Reading antibody substitutions against a nucleotidyl transferase domain

The target is a polymerase nucleotidyl transferase domain-containing protein from unclassified Elusimicrobiota.

Target sequence: MIDQEIVNRTIPILKSYGVARASIFGSFVRGEQTPKSDIDLLIQPPLGMTLFGLGGLCSDLEDALHRPVDLVQYDFIKPSLRKTIMNEKIDIL

Starting antibody Fv, with heavy (HC) and light (LC) chains each numbered sequentially: VH: EVQLVQSGAEVKKPGASVKVSCKASGYTFTEYHMSWVRQAPGQRLEWMGYIVGKSGMAKYNEKFTGRVTITRDTSASTAYMELSSLRSEDTAVYYCARIGKYDDDDYGGYFDYWGQGTLVTVSS VL: DIQMTQSPSSLSASVGDRVTITCRASQDVDDQLNWYQQKPGKAPKLLLYYATNLQSGVPSRFSGSGSGTDYTLTISSLQPEDFATYFCQQDFEYPYTFGGGTKVEIK

Co-folded model of the target and the binder:
Amino acid sequence: MIDQEIVNRTIPILKSYGVARASIFGSFVRGEQTPKSDIDLLIQPPLGMTLFGLGGLCSDLEDALHRPVDLVQYDFIKPSLRKTIMNEKIDIL
Amino acid sequence: EVQLVQSGAEVKKPGASVKVSCKASGYTFTEYHMSWVRQAPGQRLEWMGYIVGKSGMAKYNEKFTGRVTITRDTSASTAYMELSSLRSEDTAVYYCARIGKYDDDDYGGYFDYWGQGTLVTVSS
Amino acid sequence: DIQMTQSPSSLSASVGDRVTITCRASQDVDDQLNWYQQKPGKAPKLLLYYATNLQSGVPSRFSGSGSGTDYTLTISSLQPEDFATYFCQQDFEYPYTFGGGTKVEIK
Repeated sequence: MIDQEIVNRTIPILKSYGVARASIFGSFVRGEQTPKSDIDLLIQPPLGMTLFGLGGLCSDLEDALHRPVDLVQYDFIKPSLRKTIMNEKIDIL
Repeated sequence: EVQLVQSGAEVKKPGASVKVSCKASGYTFTEYHMSWVRQAPGQRLEWMGYIVGKSGMAKYNEKFTGRVTITRDTSASTAYMELSSLRSEDTAVYYCARIGKYDDDDYGGYFDYWGQGTLVTVSS
Repeated sequence: DIQMTQSPSSLSASVGDRVTITCRASQDVDDQLNWYQQKPGKAPKLLLYYATNLQSGVPSRFSGSGSGTDYTLTISSLQPEDFATYFCQQDFEYPYTFGGGTKVEIK
């Protein structure tokens, strides 16, 4: 279901930022992606990561994956989407 | 057993600030979120925001934007709520309440354990 | 903001009565609806979460039902310790909001 190349490129970048827990969700998990689809990631940021650090991580992921990346923190999932996201997600890290 | 013990009652003048503490025990503080909820006399409960125990990042009810700051000290297993520019309508009992979770990293928005409450009275 | 409306605002009942309390949300909250009990001078206590899940340590006489915008708390056989105020709360959308409460009094 998930493109393994996406996973293989994502994990090293997440680890380089100190992220130890992550999942993928959204259209790529459902098989509904288009050439323009964002890659939707759940992450647990390490202690002390700022909004600027999250921006850098997002930018590096976008550069490596050649498409937009949407980073969502497990701690701040939009409540109305919680059920959908938690049911469909696939843990990668 | 999960316990949330809050600091004592406060009497403040309009324009002042108050900081209420909430010491947690009986669970791993950094694995949960802590919310703050208030109840003015004769009024419904009102959610103020929560803090992520691990990261220290907070989410606020926009009604209180600019006046409330929620913080925590992981070494003391203690959460804090500071409300500034106090007005008489801020007179209420302030509660800390732990947000429950369905599973690791699957947080709800229900409050499974509550502190005893801290009465803050704002009068001139 | 999602407004939560409870009915009735108060009721009188006898020990052993079946009591029902209704909570209506201003929009669909997809079962993200919680119930609390509060006695005078005390903090609220969680009874039910996600509409129907009974919190650990809460007696089985408490149950929840409903979906969409309309939810019900039922006490199957009222006990002396159940005279309190009951609140619903939605966690579907920020800000989390509470109902106005239903006071259950001794007849």

Every structure and effect described here is a computer prediction, not a measurement.

HC D106, in CDR-H3, forms a salt bridge with target R82 and rests against M86. Would HC D106N make binding worse or better?

Prediction: Far worse. The variant has no reliable pose. Asparagine keeps the shape but drops the charge, so the lost bridge may contribute.

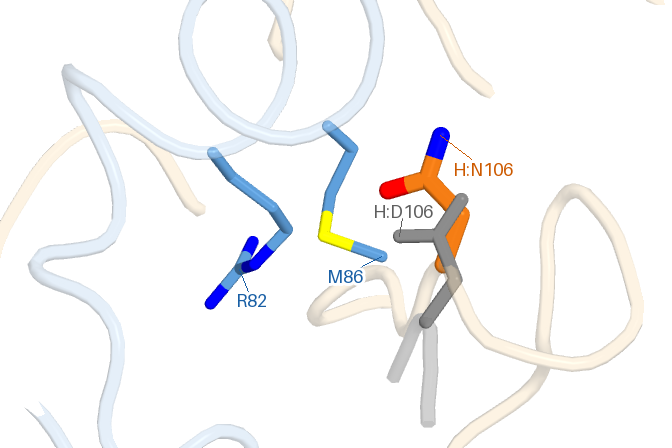
HC D106N beside target R82 and M86, with the old side chain gray, the new one orange and target residues blue. Here and below, any dashes link polar atoms that lie close in one sampled model; the text counts only contacts that most of the models share.

LC D91, in CDR-L3, only grazes target P79. Does LC D91N improve binding?

Prediction: No, it binds far worse. No convincing complex emerges, which so faint a contact does not explain.

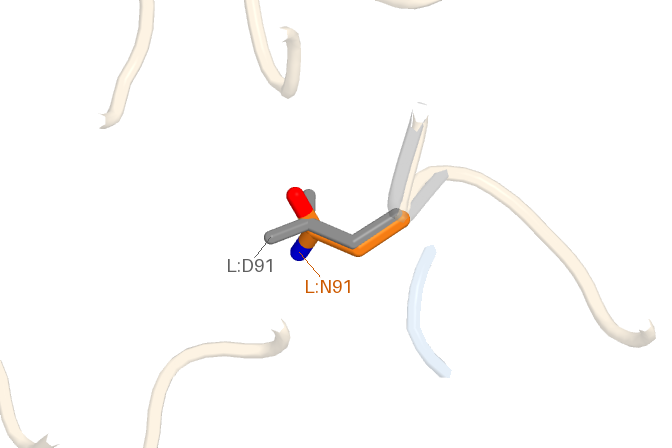
LC D91N laid onto the earlier pose, with no target residue close enough to draw.

LC Q32, in CDR-L1, hydrogen-bonds to the backbone of target P79. Does LC Q32W reduce binding?

Prediction: Yes, sharply. The pose becomes uncertain. Tryptophan may be too bulky and rigid to reproduce that bond.

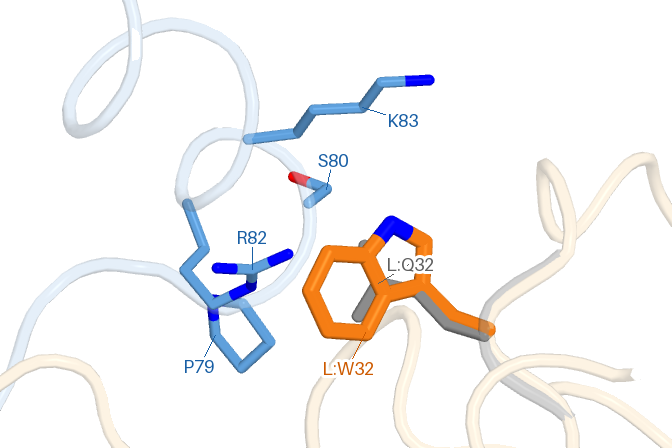
LC Q32W laid onto the earlier pose, near target P79, S80, R82 and K83.

LC D30, in CDR-L1, brushes target K83. Would LC D30E weaken or strengthen binding?

Prediction: Neither. The longer acid finds no lasting partner, suggesting that this position contributes little.

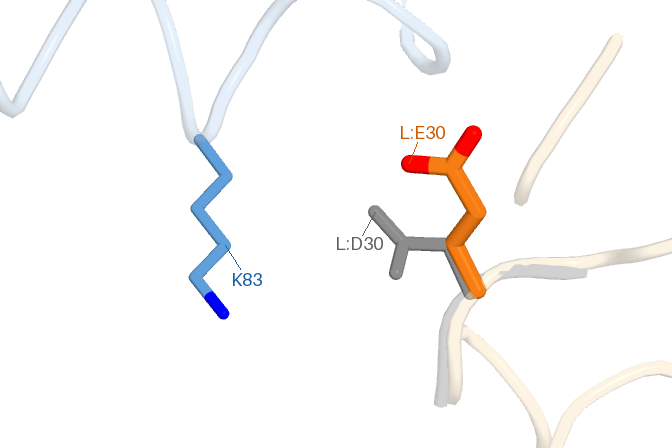
LC D30E near target K83.

HC V52, in CDR-H2, lies against target D75 and F76. Does HC V52R help binding?

Prediction: No, it binds worse. Arginine keeps both contacts and adds a salt bridge to D75. Fitting a long, charged group into this spot may cost more than the bridge returns.

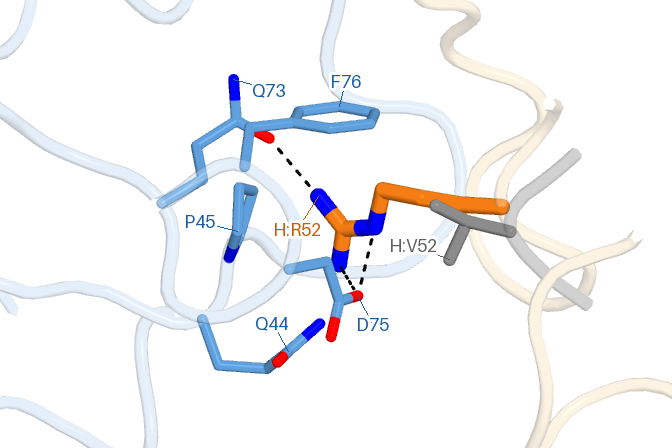
HC V52R among target Q44, P45, Q73, D75 and F76.

Back at LC D91, on the fringe of target P79, does LC D91Q reduce binding?

Prediction: Yes, greatly. Again no dependable pose appears. Both amides remove a charge that might help organize the antibody's own loops.

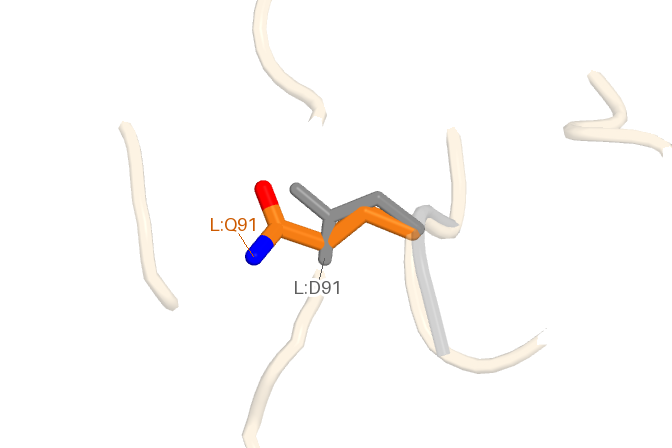
LC D91Q laid onto the earlier pose, with no target residue close enough to draw.

HC Y107, in CDR-H3, lightly touches target Y74, D75 and R82. Would HC Y107E make binding worse or better?

Prediction: Worse. Glutamate sits near the like charge of target D75. HC Y102 and HC D106 lose their contacts with target R82, and HC D105 leaves target Y74. Repulsion probably displaces the loop.

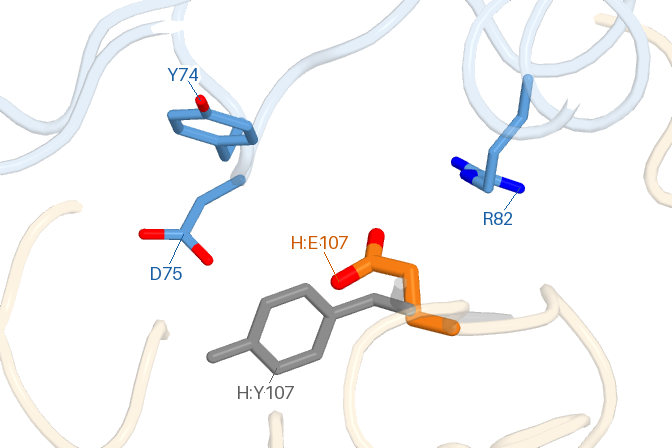
HC Y107E near target Y74, D75 and R82.

LC Y94, in CDR-L3, rests on target P79. Does LC Y94W improve binding?

Prediction: Yes, binding goes up. Tryptophan spans target F76, I77, K78 and P79, its broader ring likely covering more nonpolar surface. This variant becomes the running best.

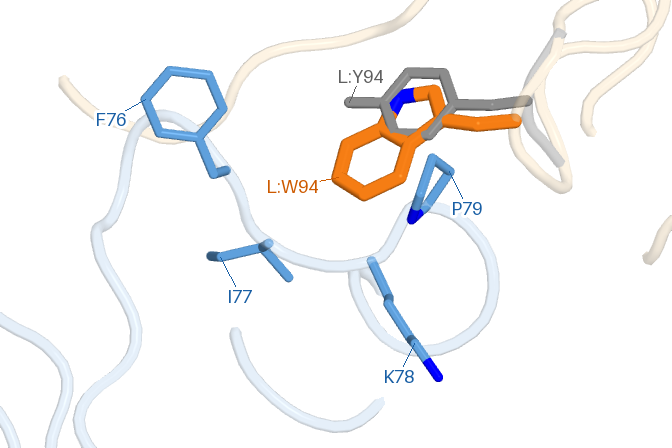
LC Y94W against target F76, I77, K78 and P79.

LC D91 still makes only glancing contact with target P79. Does LC D91Y reduce binding?

Prediction: Yes, severely. Tyrosine also just skims P79, while LC Q32 loses its hydrogen bond to that proline and LC Y96 its packing there. With three replacements faring badly, the aspartate probably supports neighboring binder residues.

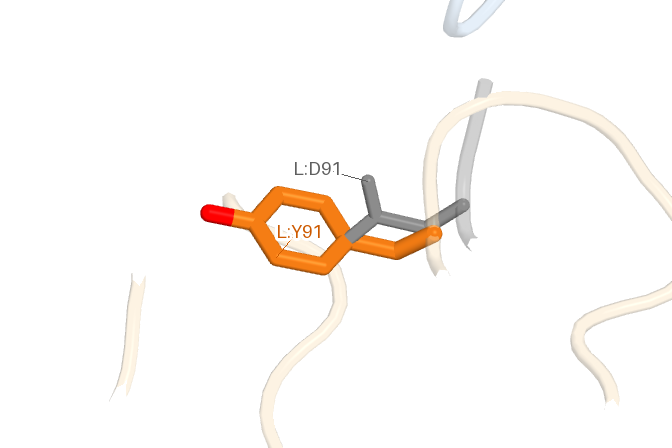
LC D91Y, with no target residue close enough to draw.

HC Y50, in CDR-H2, hydrogen-bonds to the backbone of target D75 and leans on F76. Would HC Y50F weaken or strengthen binding?

Prediction: Neither. The ring stays on F76, although the hydrogen bond goes and LC W94 slips off target I77. The hydroxyl seems dispensable.

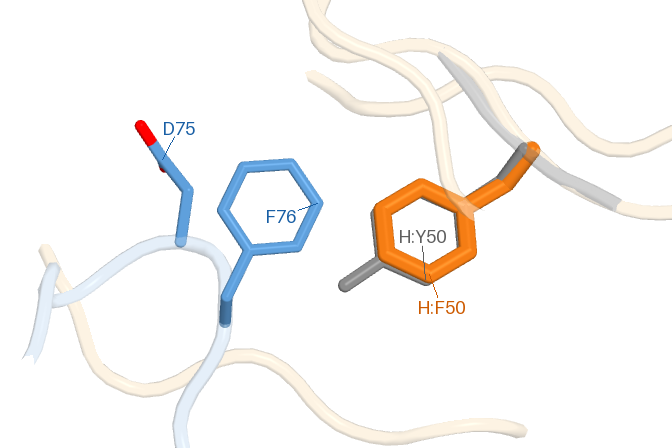
HC Y50F beside target D75 and F76.

LC Y50, in CDR-L2, only brushes target R82 and K83 in the running best. Does LC Y50F help binding?

Prediction: No, binding stays about the same. Phenylalanine makes the same light contacts, so this hydroxyl also appears to add little.

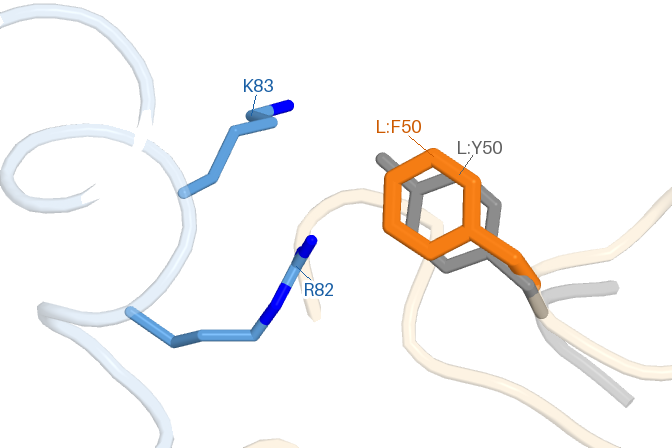
LC Y50F near target R82 and K83.

HC Y102, in CDR-H3, lies against target R82. Does HC Y102S reduce binding?

Prediction: Yes, it does. Serine makes no steady contact, and HC D106 loses its salt bridge to target R82, though HC Y107 gains a backbone hydrogen bond with that arginine. The ring probably helps position R82.

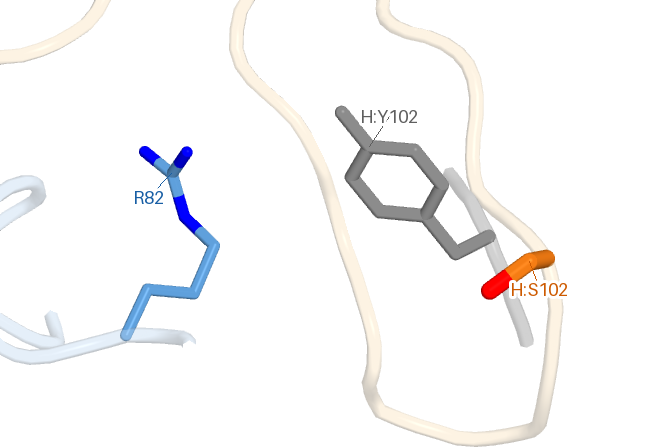
HC Y102S near target R82.

HC Y50 meets target D75 with its hydroxyl and F76 with its ring. Would HC Y50G make binding worse or better?

Prediction: Far worse. Glycine holds neither residue, and LC W94 leaves target I77. Target D75 trades its hydrogen bond with HC H33 for one with HC Y107, and ends up near the like charge of HC D105. Since phenylalanine is tolerated, the ring is likely what matters.

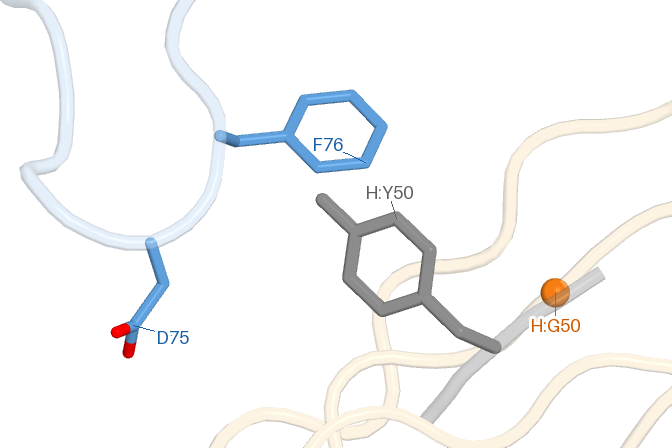
HC Y50G near target D75 and F76.

HC D106 still pairs with target R82 and touches M86. Does HC D106I improve binding?

Prediction: No, binding stays about the same. Isoleucine settles against target K89, which also forms a salt bridge with HC D105. HC Y102 moves from target R82 to M86, while packing on target R21 and I77 is lost. This rearrangement may compensate where asparagine does not, so the charge at HC position 106 is not indispensable.

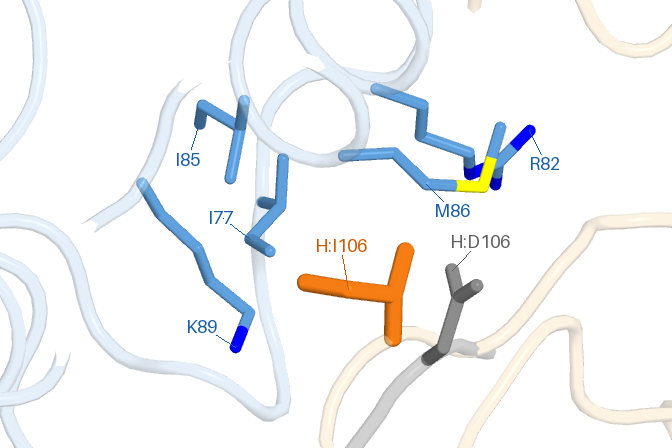
HC D106I among target I77, R82, I85, M86 and K89.

HC S55, in CDR-H2, just reaches target L47. Does HC S55T reduce binding?

Prediction: No, it increases it. Threonine nestles against target P45, HC K54 gains contact with target Q44 and L47, and HC M57 reaches target L51. The extra methyl probably seats the loop on this largely nonpolar patch. The variant becomes the running best, retaining LC Y94W.

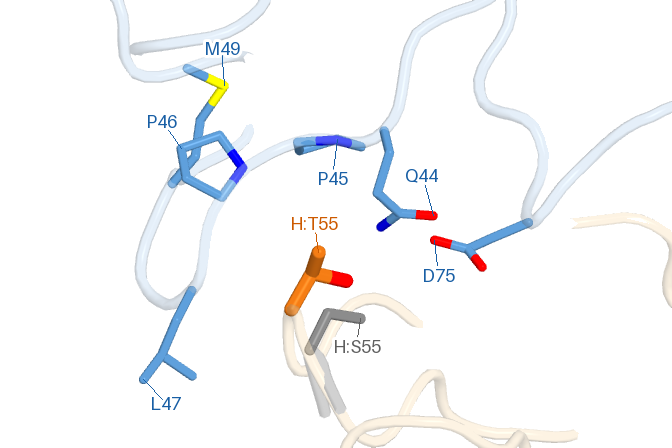
HC S55T among target Q44, P45, P46, L47, M49 and D75.

HC D105, in CDR-H3, touches target R21 and Y74 and forms a salt bridge with R21. Would HC D105L weaken or strengthen binding?

Prediction: Strengthen it. Leucine fits against target R21, Q44 and Y74, though LC Y96 loses contact with target P79. Nonpolar packing seems worth more here than the bridge, perhaps because neighboring HC D104 also pairs with R21. This substitution joins the running best.

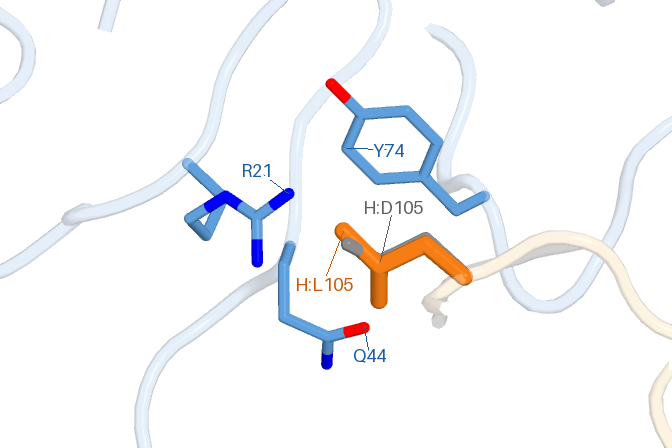
HC D105L against target R21, Q44 and Y74.

HC D104, in CDR-H3, makes its own salt bridge to target R21. Does HC D104Q help binding?

Prediction: No, binding is about level. Glutamine hydrogen-bonds to R21, and LC Y96 returns to target P79. A neutral polar partner apparently suffices.

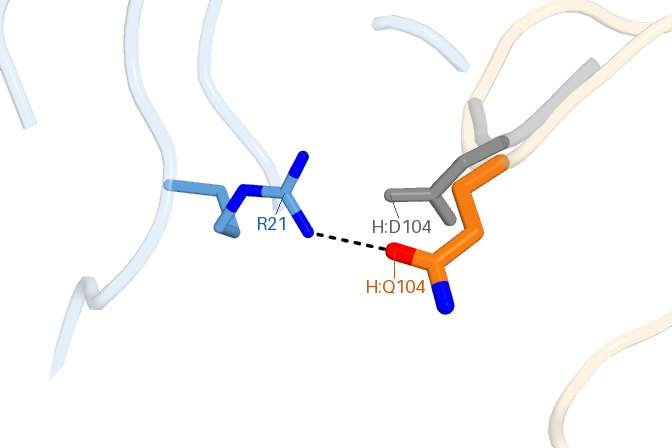
HC D104Q beside target R21.

HC K54, in CDR-H2, lies along target Q44 and L47. Does HC K54Y reduce binding?

Prediction: No, binding holds. Tyrosine covers target Q44 and P46, and LC Y96 regains target P79, but HC T55 leaves target P45 and HC M57 leaves target L51 and L54. Gains and losses seem to cancel.

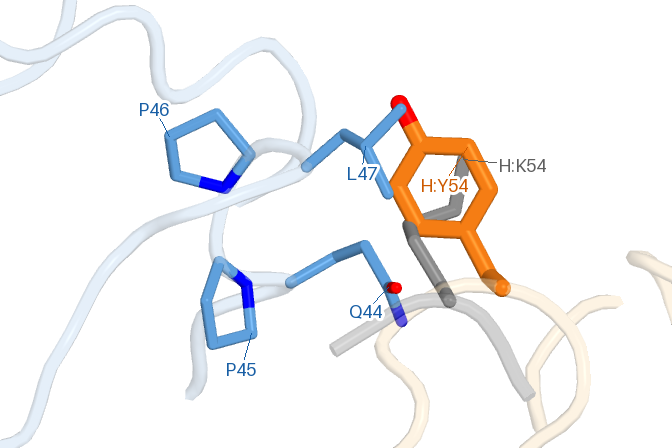
HC K54Y near target Q44, P45, P46 and L47.

The best design overall carries LC Y94W, HC S55T and HC D105L. It has a confidently modelled interface and is predicted to bind far better than the start.

Final sequences: VH: EVQLVQSGAEVKKPGASVKVSCKASGYTFTEYHMSWVRQAPGQRLEWMGYIVGKTGMAKYNEKFTGRVTITRDTSASTAYMELSSLRSEDTAVYYCARIGKYDDLDYGGYFDYWGQGTLVTVSS VL: DIQMTQSPSSLSASVGDRVTITCRASQDVDDQLNWYQQKPGKAPKLLLYYATNLQSGVPSRFSGSGSGTDYTLTISSLQPEDFATYFCQQDFEWPYTFGGGTKVEIK

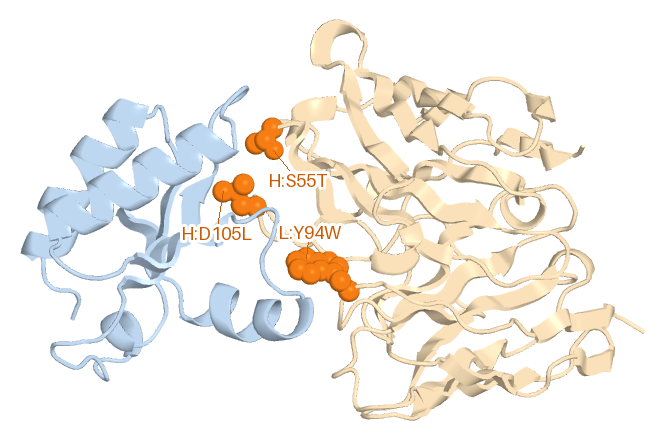
The final complex, with the target pale blue, the binder pale orange and the changed side chains as orange spheres.

The predictions favor a binder that covers the target's Y74 to P79 loop with well-fitted nonpolar side chains: an aromatic ring at HC position 50 and compact HC V52 against target F76, and LC W94 reaching from F76 to P79. On the flanks, they favor HC T55 on target P45 and HC L105 against target R21, Q44 and Y74.

They also favor keeping LC Q32 for the target's P79 backbone, the ring of HC Y102 on target R82, and LC D91 despite its faint contact. HC position 106 accepts aspartate or isoleucine but not asparagine. The substitutions tried at LC positions 30 and 50 and HC positions 54 and 104 change little. In these models, the things to avoid are an acid at HC position 107 beside target D75, bulky replacements at HC position 52 or LC position 32, and stripping the rings from HC positions 50 and 102.